# Binding a minibinder to a bAvd-like domain

The target was a bAvd-like domain-containing protein from a Pseudobdellovibrionaceae bacterium. Its site was largely helical, with exposed hydrophobic side chains bordered by lysines and arginines. All structures and binding outcomes described here were computed, not measured.

Target sequence: MVGADKLKLKGKIEEFYKELIPILQRYPKTQRYTLAENIEKETLKCVRLVFEAEYNKQRRVEVLKSLRTSLHLITFLLRISKRSSFIKEGIYEKLVRDTSEMGRITSVWIKREMSPNESTQNVPTQTKKKEKMEQQALL

Starting 74-residue binder: MSSKEIKKLLIEELKELEEKAPEEMKEDIQELLDEVEEASDEEYEKDEEYYISNYKTLLPVYAFAQELLKKMNQ

This is the structural model for those sequences.
Amino acid sequence: MVGADKLKLKGKIEEFYKELIPILQRYPKTQRYTLAENIEKETLKCVRLVFEAEYNKQRRVEVLKSLRTSLHLITFLLRISKRSSFIKEGIYEKLVRDTSEMGRITSVWIKREMSPNESTQNVPTQTKKKEKMEQQALL
Amino acid sequence: MSSKEIKKLLIEELKELEEKAPEEMKEDIQELLDEVEEASDEEYEKDEEYYISNYKTLLPVYAFAQELLKKMNQ
Repeated sequence: MVGADKLKLKGKIEEFYKELIPILQRYPKTQRYTLAENIEKETLKCVRLVFEAEYNKQRRVEVLKSLRTSLHLITFLLRISKRSSFIKEGIYEKLVRDTSEMGRITSVWIKREMSPNESTQNVPTQTKKKEKMEQQALL
Repeated sequence: MSSKEIKKLLIEELKELEEKAPEEMKEDIQELLDEVEEASDEEYEKDEEYYISNYKTLLPVYAFAQELLKKMNQ
């Protein structure tokens, strides 16, 4: 379950980015350099962030918080796009459903990483030695 | 401050943020506010750092949203 959620998130972000490209190209030319460019850049940032979250345990929580903020920002920009009539309601609803699900998965991952029980599952034997040293330092 | 007192302040901060935020941001703020309000005092205390962190992820969006909307009125 834990590993499967992480794999789903990366795949969802990559698929979302692929889906965005033709949609953003239909924005009015004047908005491509402001609104559409911001959505595309922020989504590409999400791709980089989810990749780093997988490989960088030390910064994982920090990176996931940035990912969550970026997903909130994309949702805001999509709502601006819908209000401006740059995207149709059906496309808007699917894109926001996708960002909402990605955001929920990100939040669950953050919460799990902040939990002592979940953050220690991937370091079974070496952790015993480190925990013993840390316990002695506290005592 | 106790976790119960911090929870009350966080709820007040979220309500203020939602009131001031642009319409396009209000649903995301309300979702977190609901999550905090639905948490028991025990659940909140256990996960306090997560709730505060989640609130903080909205603050850069609020700042960006205000700046963007200001520019669009120019």

The binder's second helix lay against target H72, F76, R79, I80 and R83, while its long third helix ran from target M114 past T69 to I80. Each round made substitutions in the baseline, the best binder up to that point.

Round 1. D28A/Y51D replaced an aspartate in helix 2 that hydrogen-bonded to target H72 and formed a salt bridge with R79, along with a tyrosine lacking any steady contact. Predicted affinity fell sharply, and no reliable pose emerged. Alanine can make neither polar interaction, a plausible cause, although Y51D may have contributed.

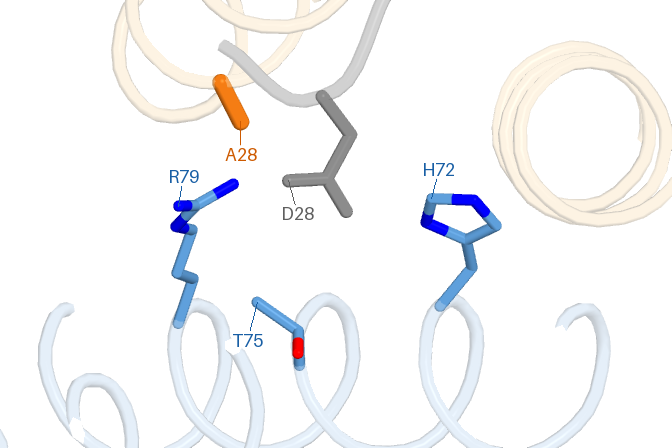
D28A laid onto the earlier pose, with the old side chain gray, the new one orange and target H72, T75 and R79 blue. Each close-up shows one of several predicted models, with close polar atoms joined by dashes; some don't hold up in repeat predictions, and the text doesn't count them.

Round 2. Before E24Q/E49L/N54P, binder E24 rested on target F76, R79 and I80 and paired with R83. Binder E49 touched target M114, and N54 grazed R68 and S107. Computed binding went down steeply, leaving the pose uncertain. Glutamine lacks the charge for a salt bridge, and proline may have distorted helix 3.

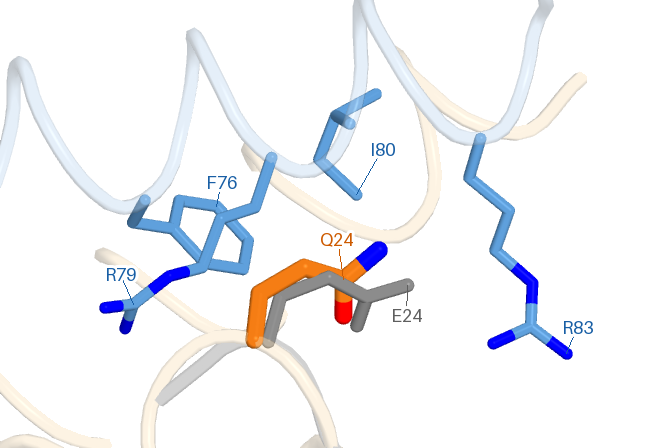
E24Q laid onto the earlier pose, near target F76, R79, I80 and R83.

Round 3. D47Y/Y50D/A65E altered three residues of helix 3: D47 paired with target K111, Y50 lay on S107 and K111, and A65 met F76. The set was predicted to destabilize the complex greatly, and the binder could not be placed with confidence. Losing the ring at position 50 or pressing a charge against target F76 could each have been costly.

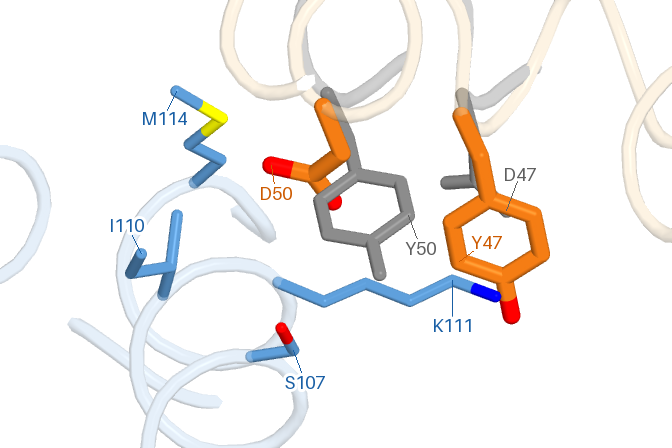
Y50D and D47Y laid onto the earlier pose, near target S107, I110, K111 and M114.

Round 4. E24D/L58M/L68D shortened the glutamate that paired with target R83 and replaced two leucines, one against target H72 and the other just reaching F76 and L77. Predicted affinity was far lower, with no dependable pose. Aspartate may have been too short at position 24, or too polar for the hydrophobic surroundings of position 68. The starting design remained the baseline.

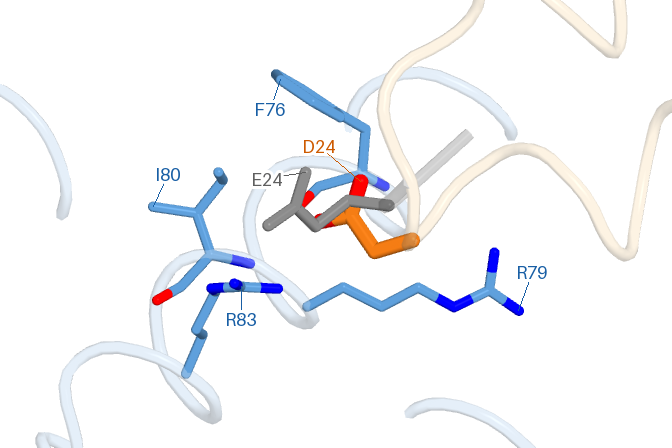
E24D laid onto the earlier pose, near target F76, R79, I80 and R83.

Round 5. K46R/T57I changed a lysine with no lasting contact and a threonine that sat against target K65, R68 and T69, with a backbone hydrogen bond to T69. Predicted affinity rose, and this became the baseline. Binder I57 kept the three neighbors without the hydrogen bond, while R46 still had no steady partner. Isoleucine probably suited the aliphatic stems of the target's lysine and arginine, though it was not tested alone.

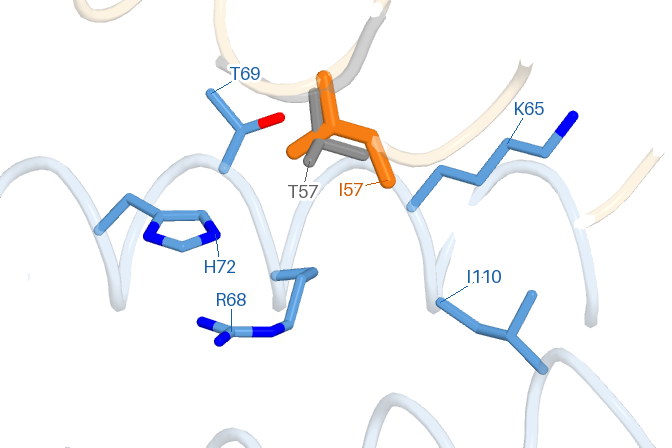
T57I near target K65, R68 and T69, with the old binder laid onto the new pose.

Round 6. In E13K/E49H/L68N, the old E13 had no regular contact, E49 lay on target M114, and L68 skirted T34, L35, F76 and L77. Computed binding went down markedly. Binder H49 left target M114, N68 met L77, and the pose shifted, costing binder E24 its bonds to R79 and R83. A polar amide probably fitted the hydrophobic patch poorly, but the cause of the shift was unclear.

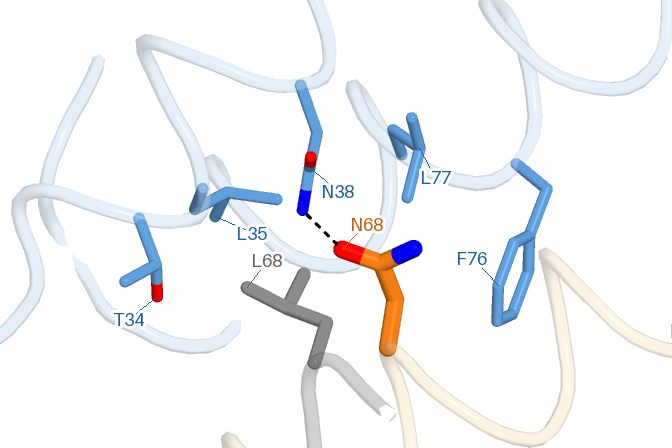
L68N near target L35, F76 and L77.

Round 7. P22T/D28Q/F64Y replaced a loop proline on target F76, the aspartate linking H72 and R79, and a phenylalanine on L73. Predicted affinity was lower. In a shifted pose, binder T22 only brushed target F76, while Y64 touched both L73 and F76. Binder Q28 still hydrogen-bonded to target H72 but made no salt bridge to R79, suggesting that the charge mattered.

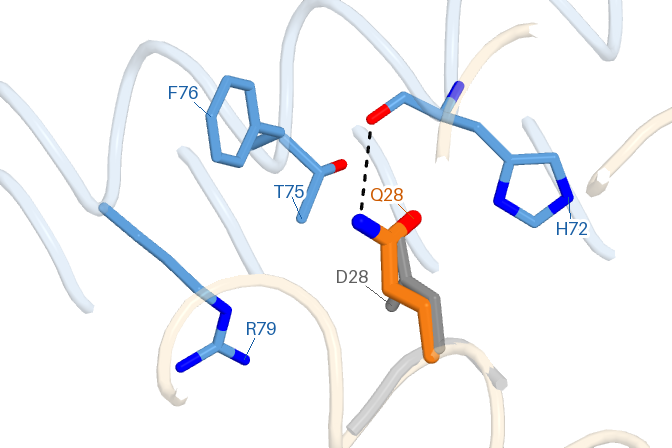
D28Q near target H72, T75 and R79.

Round 8. D47Y, this time alone, replaced the aspartate that paired with target K111. It was predicted to stabilize the complex and was carried forward. The tyrosine lay across target K111, S115 and P116, and as the pose shifted, binder E43 took over the salt bridge to K111. The ring apparently extended the interface onto the target's loop without sacrificing an ion pair. Round 3 had thus probably suffered from its other substitutions.

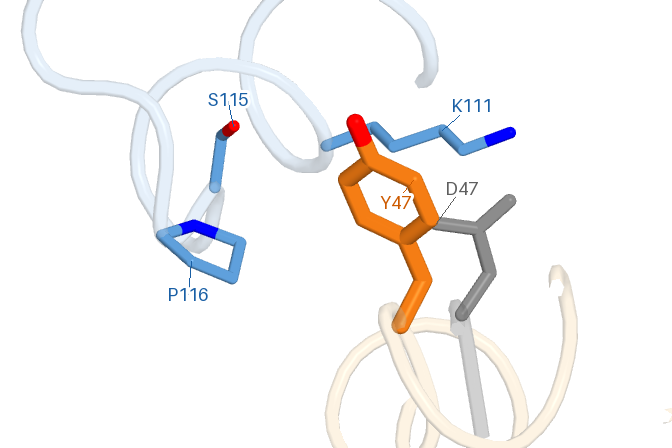
D47Y near target K111, S115 and P116.

Round 9. E24R/M72Q reversed the charge facing target R79 and R83 and replaced a methionine resting on I80. Predicted affinity fell a long way, and no trustworthy pose remained. Repulsion between arginines was a likely factor, though the glutamine could have added to the loss.

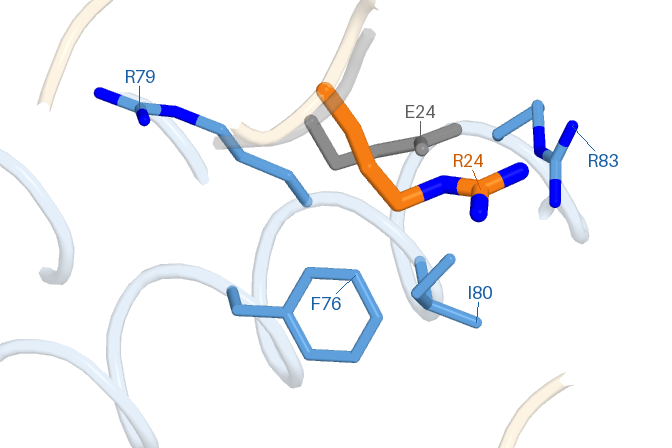
E24R laid onto the earlier pose, near target F76, R79, I80 and R83.

Round 10. L68F enlarged a leucine in only glancing contact with target L35, F76 and L77. Predicted affinity was essentially unchanged, and the baseline kept its leucine. The ring packed against all three, but binder M25 lost target F76 and binder Y47 lost S115. Local gains may have been offset elsewhere.

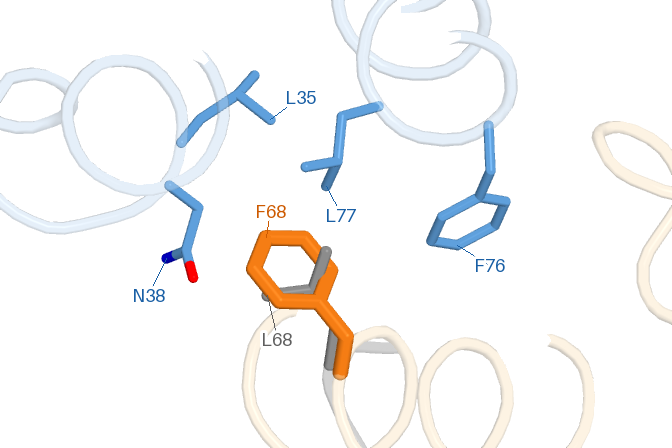
L68F near target L35, F76 and L77.

Round 11. E49S/F64H replaced the glutamate on target M114 and the phenylalanine on L73. Computed binding went down. Binder H64 still touched target L73, whereas S49 scarcely reached M114. Serine was probably too short to cover the methionine, although the histidine's share was unknown.

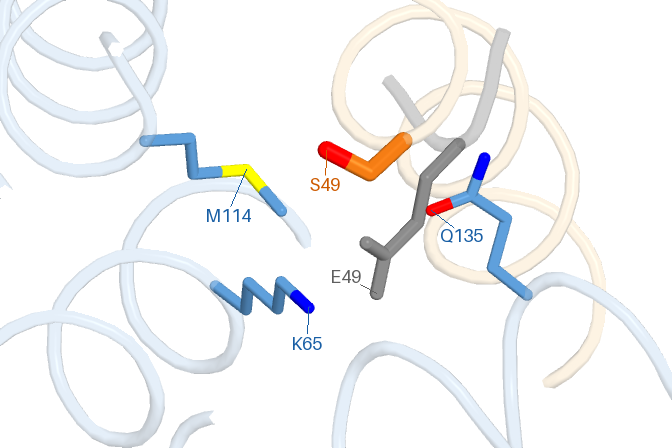
E49S near target K65 and M114.

Round 12. D28L/I57F/L68M changed the partner of target H72 and R79, the isoleucine against K65, R68 and T69, and the leucine bordering L35 and L77. These were predicted to destabilize the complex severely. Binder L28 touched target H72 but formed no polar bonds, F57 lost R68, and M68 met L35 and L77. The pose moved, and binder L58 and V61 both left target H72. The missing carboxylate and the bulkier ring were both plausible causes.

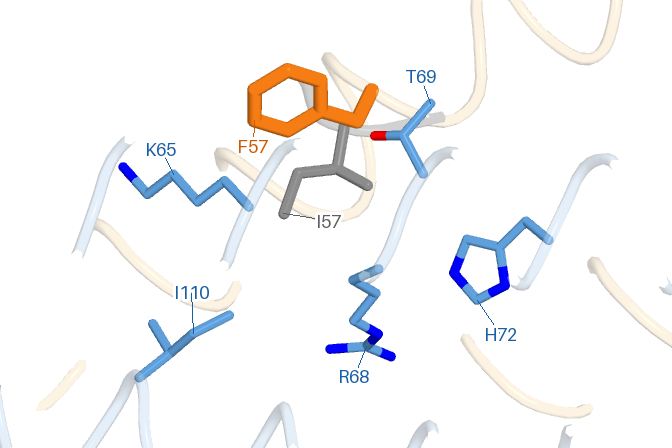
I57F near target K65, R68, T69 and H72.

Round 13. Y47F/S53E removed the hydroxyl from the tyrosine spanning target K111, S115 and P116, and replaced a serine loosely neighboring K65, I110 and M114. Predicted affinity fell. Binder E53 gained a salt bridge to target K65 and contact with M114, but F47 retained only K111. The new ion pair apparently did not make up for contacts lost at the loop and elsewhere.

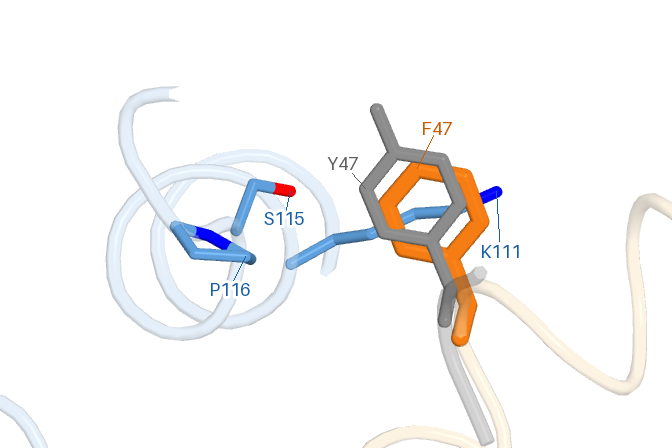
Y47F near target K111, S115 and P116.

Round 14. P22L/F64I exchanged the loop proline, by then at the fringe of target F76, and the phenylalanine on L73. Predicted affinity was much lower, and the pose was unresolved. With no contacts to explain this, a loosened binder loop or a poor fit of the branched isoleucine remained conjecture.

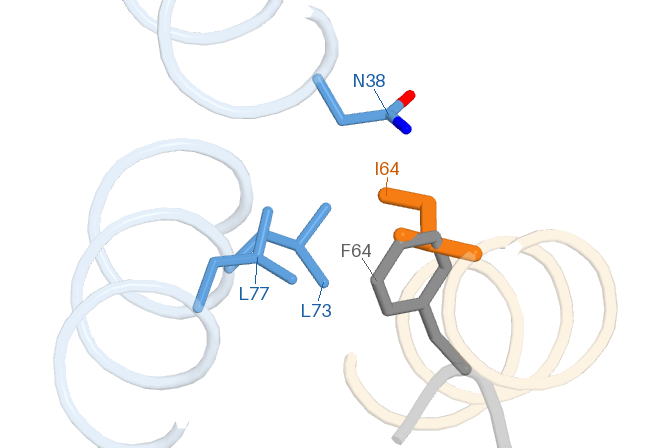
F64I near target N38, L73 and L77.

Round 15. Y47Q put a flexible amide in place of the ring covering target K111, S115 and P116. Computed binding went down. Like aspartate and phenylalanine before it, glutamine held only target K111, supporting the inference that tyrosine's advantage lay in reaching the loop.

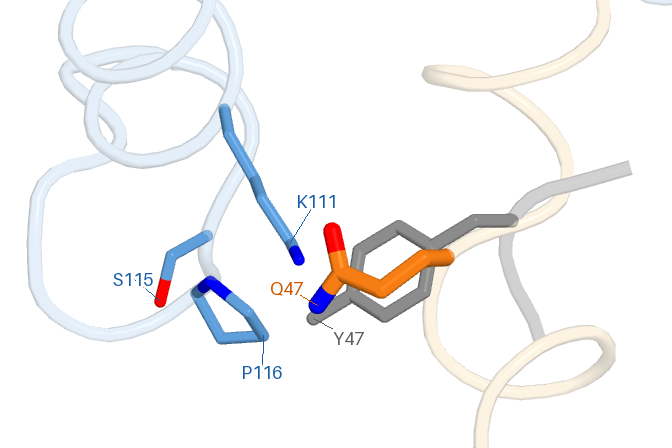
Y47Q near target K111, S115 and P116.

Round 16. N54M/P60E/F64R replaced an asparagine without steady contacts, a proline within helix 3 touching target T69, and the phenylalanine on L73. Predicted affinity was higher, and all three were kept. Binder M54 reached target I110, and E60 stayed on T69. Binder R64 preserved contact with target L73 and added a salt bridge to E42, despite the like charge of K45 nearby. New packing, the ion pair and a more regular helix could each have helped.

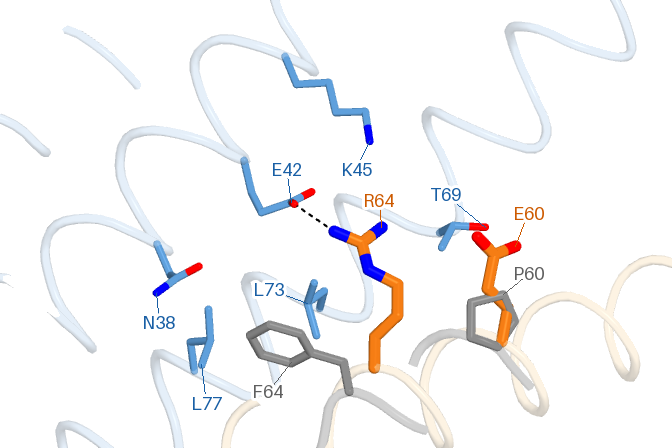
F64R and P60E near target E42, K45, T69 and L73.

The best design carried K46R/D47Y/N54M/T57I/P60E/F64R. Its modelled interface was confident, and its predicted affinity was far higher than at the start.

Final sequence: MSSKEIKKLLIEELKELEEKAPEEMKEDIQELLDEVEEASDEEYERYEEYYISMYKILLEVYARAQELLKKMNQ

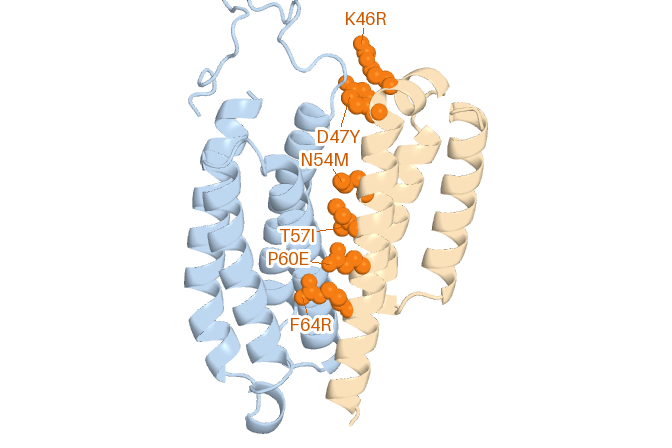
The final complex, with the target pale blue, the binder pale orange and the substituted side chains as orange spheres.

The predictions favored acidic side chains at binder positions 24 and 28, facing target H72, R79 and R83. Along helix 3, they favored aliphatic residues: M54 on target I110, I57 on K65, R68 and T69, V61 on L73, and A65 and L69 on F76. Tyrosine at binder position 47 had the clearest support, covering target K111 and the adjoining loop beside binder Y50 and E49. At position 64, the preferred design had an arginine long enough both to touch target L73 and to pair with E42.

The predictions argued against removing or reversing the charges at binder positions 24 and 28, shortening E24, replacing Y47 or P22, adding proline within helix 3, and placing polar groups at positions 65 and 68 against the target's hydrophobic patch. Most of these cautions came from combined substitutions, so the part played by each remained an inference.